# Designing a minibinder against a universal stress protein

This site on a universal stress protein poses a mixed chemical problem. An exposed strand offers backbone hydrogen bonds, while the neighbouring helix presents hydrophobic side chains among acidic and basic ones. A binder must cover that surface while accommodating charged groups that are comfortable in water.

Target sequence: MYKKIIVPVDLSATDKGEKILEKAKALLDPDGEIVLINVVEELPGYMAIDLPVDLIENAIKDAKAKLSDLKTKAGFKGSQEIRSGAPAREIIAAAEEHKADLIIIASHTPDFSNYFIGATADRVVRHAKCSVLVDR

Starting binder, 68 residues: MPVVIFAENGWYYVTKEGITKGPKSYAFIGERIVEELKRKGIDNVVIKVKSDKRAERLAKMFYEEANQ

Modelled complex:
Amino acid sequence: MYKKIIVPVDLSATDKGEKILEKAKALLDPDGEIVLINVVEELPGYMAIDLPVDLIENAIKDAKAKLSDLKTKAGFKGSQEIRSGAPAREIIAAAEEHKADLIIIASHTPDFSNYFIGATADRVVRHAKCSVLVDR
Amino acid sequence: MPVVIFAENGWYYVTKEGITKGPKSYAFIGERIVEELKRKGIDNVVIKVKSDKRAERLAKMFYEEANQ
Repeated sequence: MYKKIIVPVDLSATDKGEKILEKAKALLDPDGEIVLINVVEELPGYMAIDLPVDLIENAIKDAKAKLSDLKTKAGFKGSQEIRSGAPAREIIAAAEEHKADLIIIASHTPDFSNYFIGATADRVVRHAKCSVLVDR
Repeated sequence: MPVVIFAENGWYYVTKEGITKGPKSYAFIGERIVEELKRKGIDNVVIKVKSDKRAERLAKMFYEEANQ
């Protein structure tokens, strides 16, 4: 059983987030906590030159609404956190900051049934200092 | 729902009553607020960004949202 579980979620697929949270709750110590995280990916400055000034802020506003709904629906003990940056880097940083003992991360989009692991999951597995569960 | 924002050089605590702002050297106060909200069972969200300008815009945006 785990005391602090990082659960990054893809807010474009909240039904998958619900299923990952159910798995996290089953692995959680009775007094453990889940940190529900969404990373809003930032583009390099050269790629963002023509984008709306508040693009990232509006994405964070949208993420806040979706995370709040997901937490209410799932009913877990813990916190919700939005970070901006590179997904794998921010997930690993969150795990270290929270002193987590597990990260549960999706391997891929649902339309893959093969052994390929997505870039974010691959980097998290390679560089995280705690246990990582890759949910297929 | 209260929001606590941490940025490169500051932090913000946002409720419908207002915005509390502090420097990075006092970020532990923001962390205490998050722990107190959790202890009281008050739903909240923590936001971590690098840009101080983005954090300021977010604080104003969420304050306005809370008061619409």

All structures and changes in binding here come from computational prediction, not from laboratory measurement. Each mutant is compared with the reference, the best design so far, and its edits are carried forward only if it becomes the new reference.

## The helix face and the interface rim

Were the binder to carry R57K, how would it fare? Its R57, on helix 2, rests against target E57 and forms a salt bridge with it. The mutant is predicted to be on par with the reference. The lysine still touches target E57 but pairs with target D54, so one ionic contact probably substitutes for another.

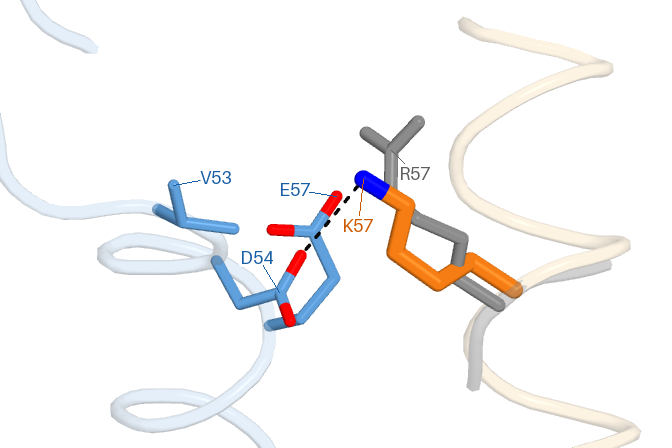
R57K beside target V53, D54 and E57, with the old side chain in gray, the new one in orange and target residues in blue. Each close-up shows one of several predicted models, with close polar atoms joined by dashes; the text goes by what most predictions agree on, which may be fewer bonds.

Does D43E, which lengthens a binder loop residue paired with target K71, leave binding unchanged? No, predicted binding falls sharply. The mutant cannot be placed reliably on the target, so its contacts are unknown. Since the charge is preserved, aspartate's shorter reach or its effect on loop shape may matter.

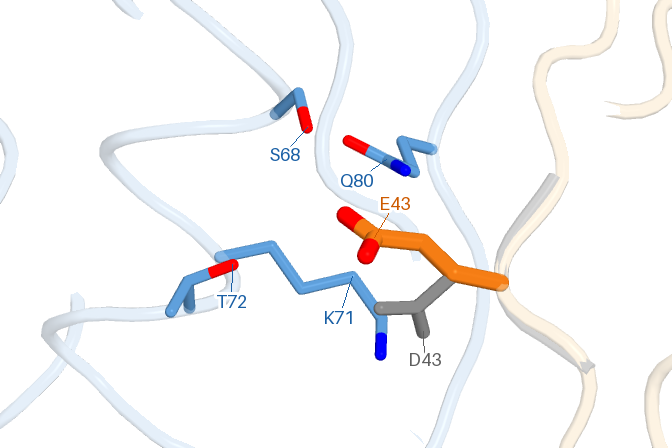
D43E laid onto the earlier design's pose, near target S68, K71, T72 and Q80.

Would V3I hurt the binder's grip where V3, on its first strand, lies against target K64? Yes, it is expected to weaken binding. The modelled placement again becomes uncertain. The extra methyl group may crowd this spot, but there are no dependable contacts to confirm that.

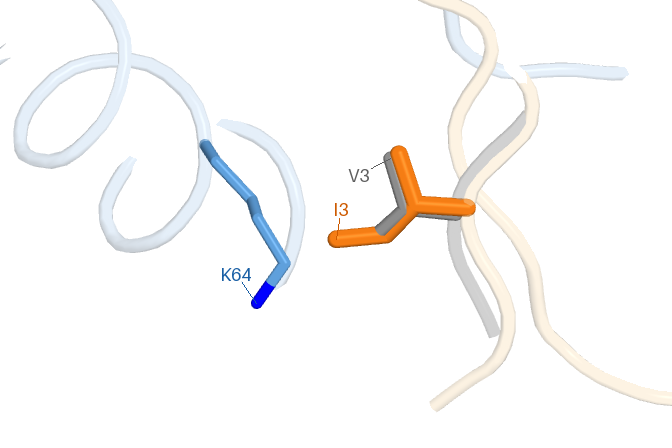
V3I beside target K64.

## The outer surface and the loop before strand 4

How would the binder fare with F28K, at a helix 1 position that has no consistent contact with the target? It is predicted to bind better, and this mutant becomes the reference. The lysine makes no lasting contact either, so the interface does not explain the gain.

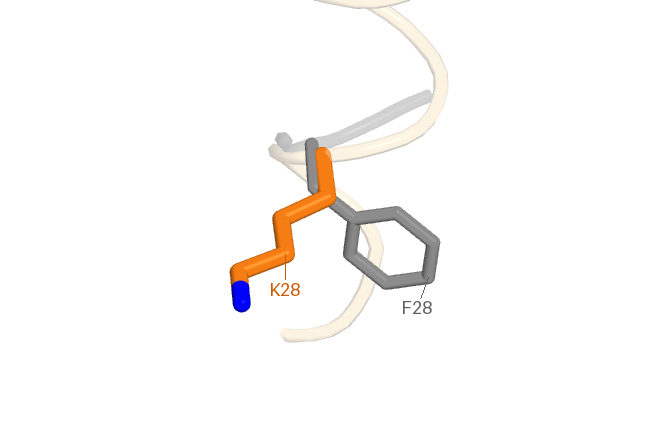
F28K, with no target residue close enough to draw.

Does Y26E, in a binder loop that likewise has no regular target partner at this position, leave binding unchanged? No, computed binding rises greatly, and the edit joins F28K in the reference. Binder E26 does not engage the target either. An indirect effect on the binder's fold or overall charge is possible, though the contacts cannot say.

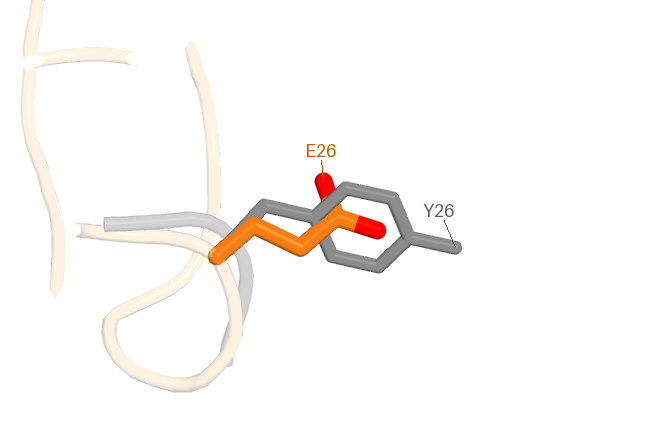
Y26E, with no target residue within drawing range.

Would G10I, I29K and N44H together hurt the grip? Of the original binder residues, only N44 consistently meets the target, through a backbone hydrogen bond to Q80. The combination is predicted to improve binding, and all three edits enter the reference.

Binder H44 keeps that bond, while I10 and K29 find no stable partner. Packing against target K64 passes from binder V3 to V45. This may reflect a small change in seating, but no single edit can take the credit.

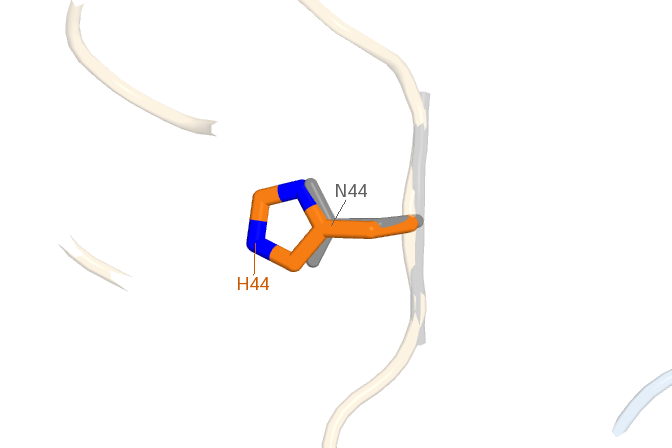
N44H, with no target residue near enough to be shown.

Were the binder to carry D43F, giving up its salt bridge to target K71, how would it fare? Modelled binding is worse than the reference. The ring lies against target S68, K71 and Q80, and binder K38 comes near the similarly charged target K4. Packing on these polar residues apparently does not repay the lost ion pair.

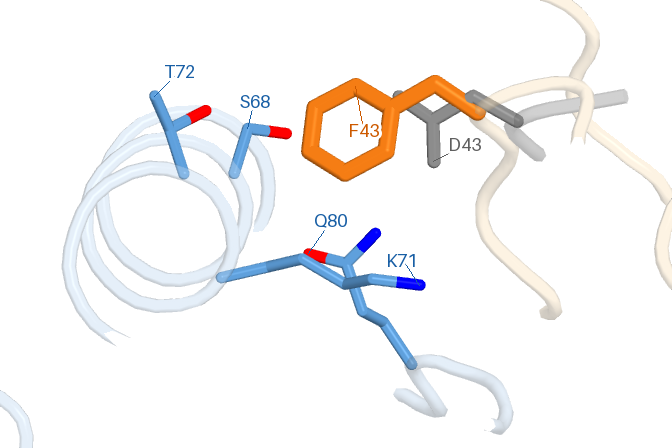
D43F among target S68, K71, T72 and Q80.

## The paired strands and their neighbours

Do M1E, H44N and K48E leave binding unchanged? Binder M1 grazes target K64 and Q80, and H44 has its backbone bond to Q80. Binder K48, on strand 4, pairs its backbone with target I82 and S84, lies against E81 and R83, and forms a salt bridge with E97. Predicted binding drops steeply.

The backbone bonds survive and binder E1 only brushes the target, but E48 now sits near the acidic target residues E81 and E97. Binder E65 also loses its bridge to target K64. Repulsion is a plausible contributor, although the edits are not separated here.

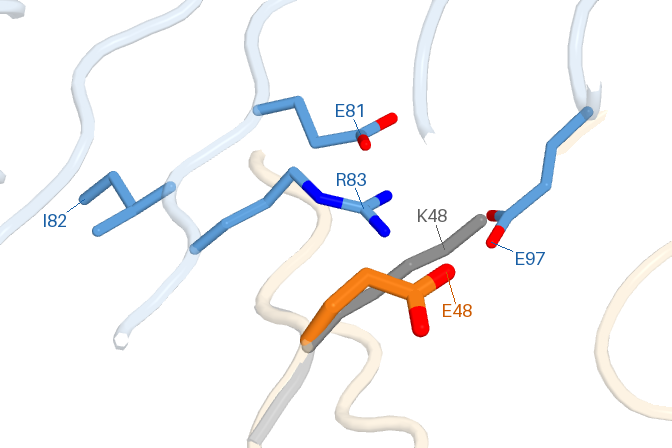
K48E in the combined mutant, with target E81, I82, R83 and E97.

Would K48E alone, removing the binder's bridge to target E97, hurt the grip? Yes, it is predicted to weaken binding. The glutamate keeps the backbone pairing and gains a salt bridge with target R83, yet it still faces target E81 and E97. Those acids seem to outweigh the arginine. The loss is smaller than in the preceding mutant, suggesting that M1E, H44N or both added to the damage there.

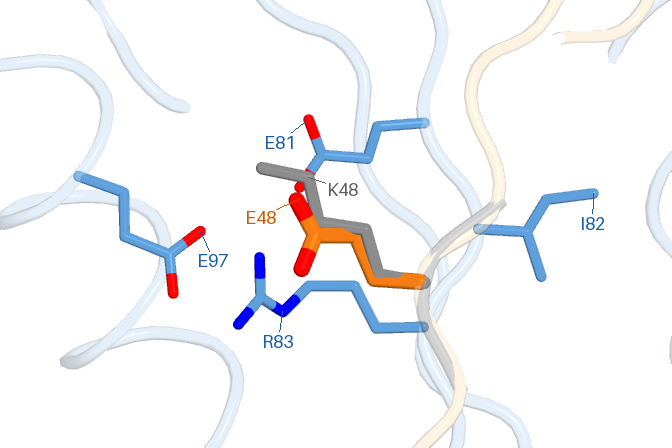
K48E alone, with target E81, I82, R83 and E97.

How would a binder with K24R, H44Y and M61L fare? Its K24 has no regular partner, H44 bonds through the backbone to target Q80, and M61 rests on target E57 and K61. The mutant is computed to bind worse than the reference.

Binder Y44 adds a hydrogen bond to target S79, binder K48 gains a bridge to target E81, and R24 remains unengaged. Binder L61 touches target K61 but no longer E57. That reduced packing could matter, though any of the edits may be responsible. Added polar contacts do not guarantee a better design.

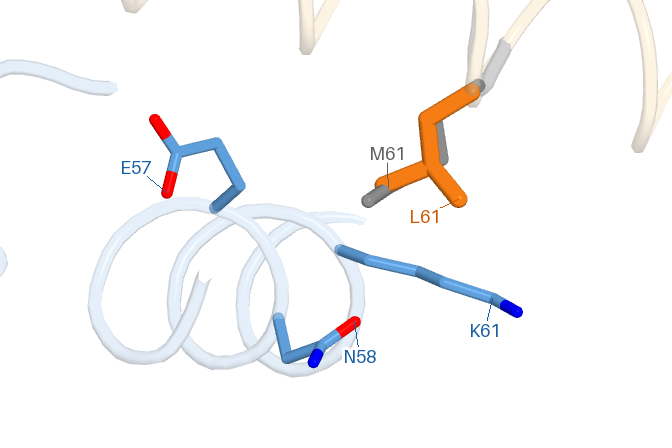
M61L beside target E57, N58 and K61.

## Helix 2 and the surrounding surface

Does R54S leave binding unchanged, given that binder R54 forms salt bridges with target E42 and E57 and leans on I56 and E57? Yes, predicted binding is about the same. The serine touches target E57 and hydrogen bonds to it. The arginine's bridges may be worth little overall, as is common when water competes for the charges.

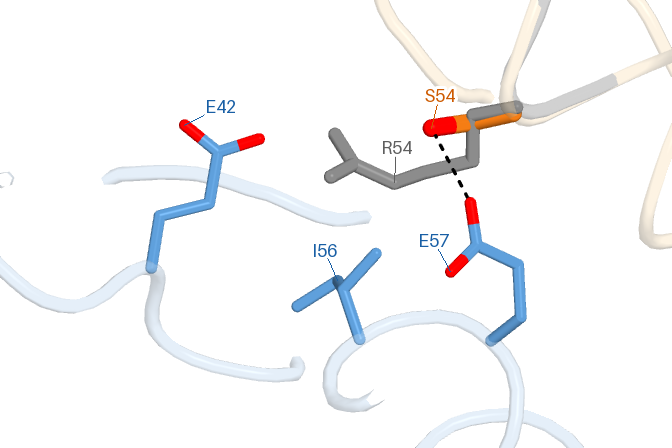
R54S near target E42, I56 and E57.

Would I47A, V49E and L58F hurt the grip? Binder I47 sits against target I60, V49 skims target I60 and S84, and L58 contacts target E57 and I60. Yes, binding is expected to weaken greatly.

Binder A47 leaves target I60 and only grazes I82. Binder E49 hydrogen bonds to target S84 but approaches the acidic E42, while binder F58 spreads over target I56, E57 and I60. Binder R54 also loses hold of target E57. Lost hydrophobic packing, repulsion and the bulkier ring are all possible causes.

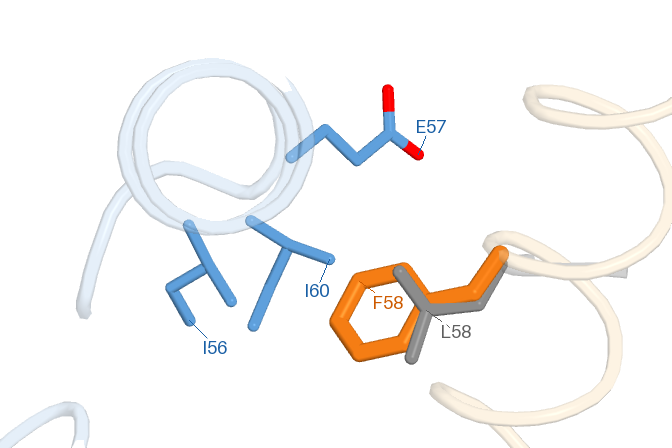
L58F against target I56, E57 and I60.

Were the binder to carry R57Y, removing that arginine's bridge to target E57, how would it fare? The prediction puts it level with the reference. The tyrosine lies against target D54 and E57 and hydrogen bonds to D54, which suggests that this position can do without a positive charge.

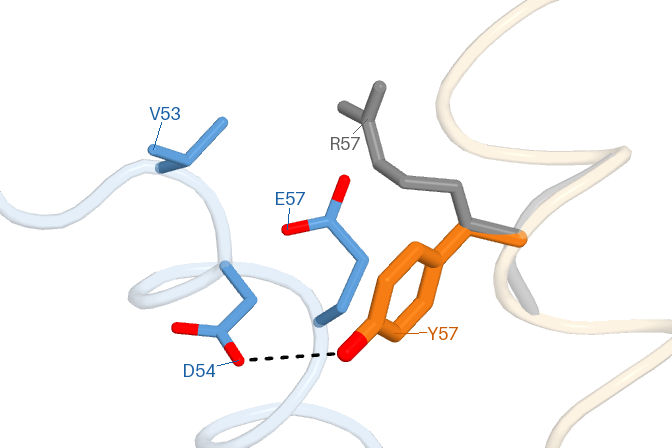
R57Y beside target V53, D54 and E57.

Does K28F, restoring the original residue at a binder position outside the interface, leave binding unchanged? Yes, computed binding holds about level, and the reference keeps K28. The phenylalanine again finds no lasting target contact. The earlier benefit of lysine may depend on the surrounding sequence, which now includes Y26E and I29K.

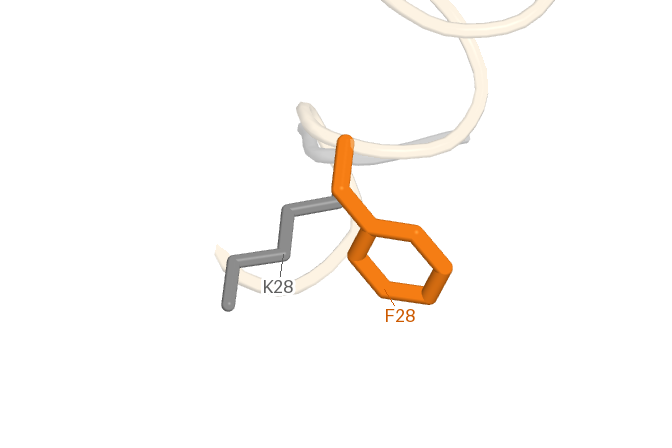
K28F, with no target residue close enough to draw.

Would E65Q hurt the grip by neutralizing a binder residue paired with target K64? No, binding is predicted to hold steady. The glutamine only brushes target K61 and K64, so this salt bridge appears dispensable on its own.

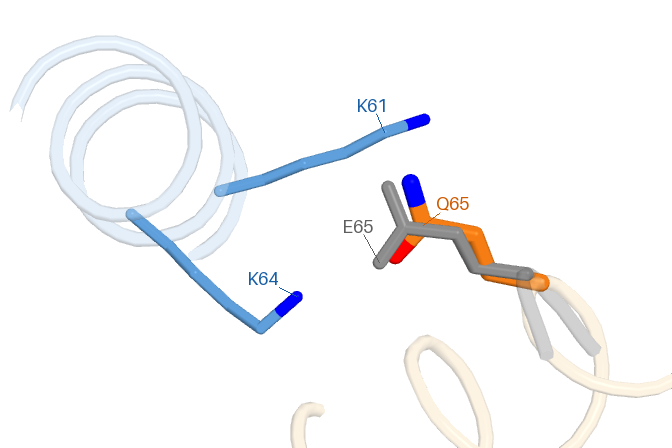
E65Q near target K61 and K64.

## The charged contacts and the patch around target I60

How would the binder fare with D43M, K50R and E65I? The original residues form salt bridges with target K71, E90 and K64, respectively. Predicted binding is far worse than the reference, and the placement is too uncertain to read contacts from. Losing binder D43 is a reasonable suspect given its other replacements, but this mutant does not isolate it.

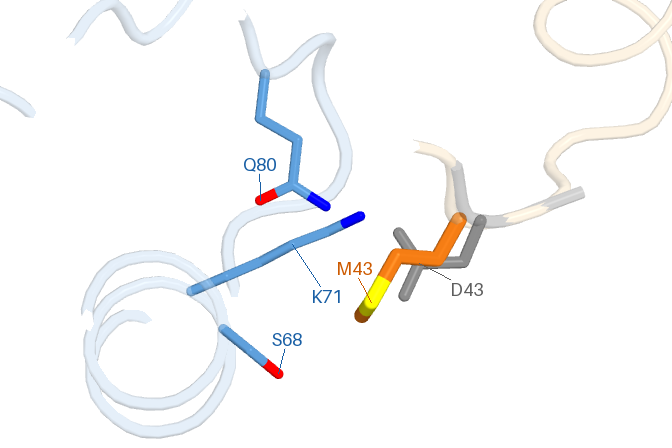
D43M laid onto the earlier design's pose, near target S68, K71 and Q80.

Do R39K, R54E and R57E leave binding unchanged? Binder R39 has no consistent target contact, R54 pairs with target E42 and E57, and R57 also pairs with target E57. No, modelled binding goes down.

Binder K39 remains unengaged. Both new glutamates still touch the target, but the bridges are gone and binder E54 lies close to target E42 and E57. Since uncharged replacements are tolerated singly at binder positions 54 and 57, repulsion or the loss of both arginines together is the likely cost.

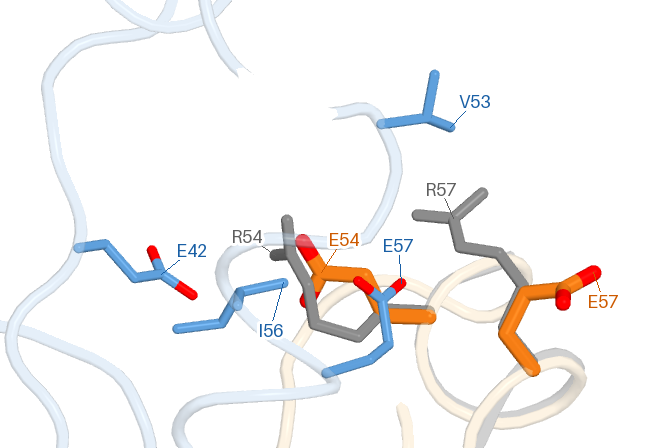
R54E and R57E with target E42, V53, I56 and E57.

Would R54Q hurt the grip, putting a neutral amide where the binder pairs with target E42 and E57? No, binding is expected to stay about the same. The glutamine keeps only the packing against target E57. As with serine, a neutral polar side chain seems sufficient beside this acidic patch.

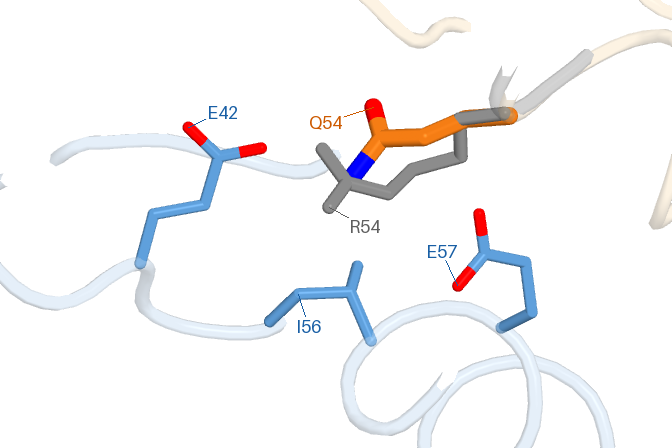
R54Q near target E42, I56 and E57.

Were the binder to carry L58E, replacing the leucine that rests on target E57 and I60, how would it fare? It is predicted to bind far worse than the reference. The glutamate still touches target I60, but both it and binder R54 lose contact with target E57. Pressing a carboxylate against a hydrophobic side chain probably strips away its water without compensation, and the nearby target acid may add to the penalty.

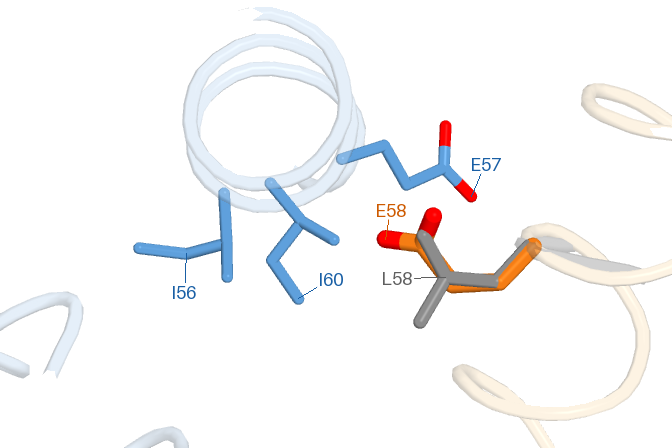
L58E against target I56, E57 and I60.

## The whole interface

The best design carries G10I, Y26E, F28K, I29K and N44H. It is predicted to bind far better than the start, and its interface is modelled with confidence. Of the edited binder residues only H44 consistently contacts the target, so direct contacts leave the gains largely unexplained.

Final binder: MPVVIFAENIWYYVTKEGITKGPKSEAKKGERIVEELKRKGIDHVVIKVKSDKRAERLAKMFYEEANQ

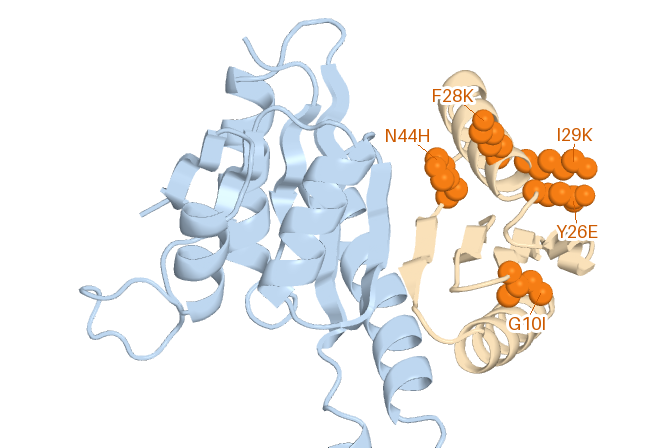
The final complex, with the target in pale blue, the binder in pale orange and side chains that differ from the start as orange spheres.

The predictions favor a binder whose strand pairs with the target's, using the backbones of V46 and K48 to meet target Q80, I82 and S84. Hydrophobic side chains sit alongside: binder V45 against target I82, and binder I47, L58 and F62 around target I60. The evidence is most direct for L58, where an acid is very costly. Binder M61 extends the packing along the target helix, though its contribution is not isolated.

Among charged binder residues, the predictions favor aspartate at 43, facing target K71, and lysine at 48, near target E81 and E97. Binder positions 54, 57 and 65 are more forgiving, each accepting a neutral polar replacement on its own. Away from the interface, binder E26 is worth keeping.

The changes to avoid, by these predictions, are acids at binder positions 48 or 58, acids at 54 and 57 together, a longer or aromatic side chain at 43, and enlarging V3 to isoleucine.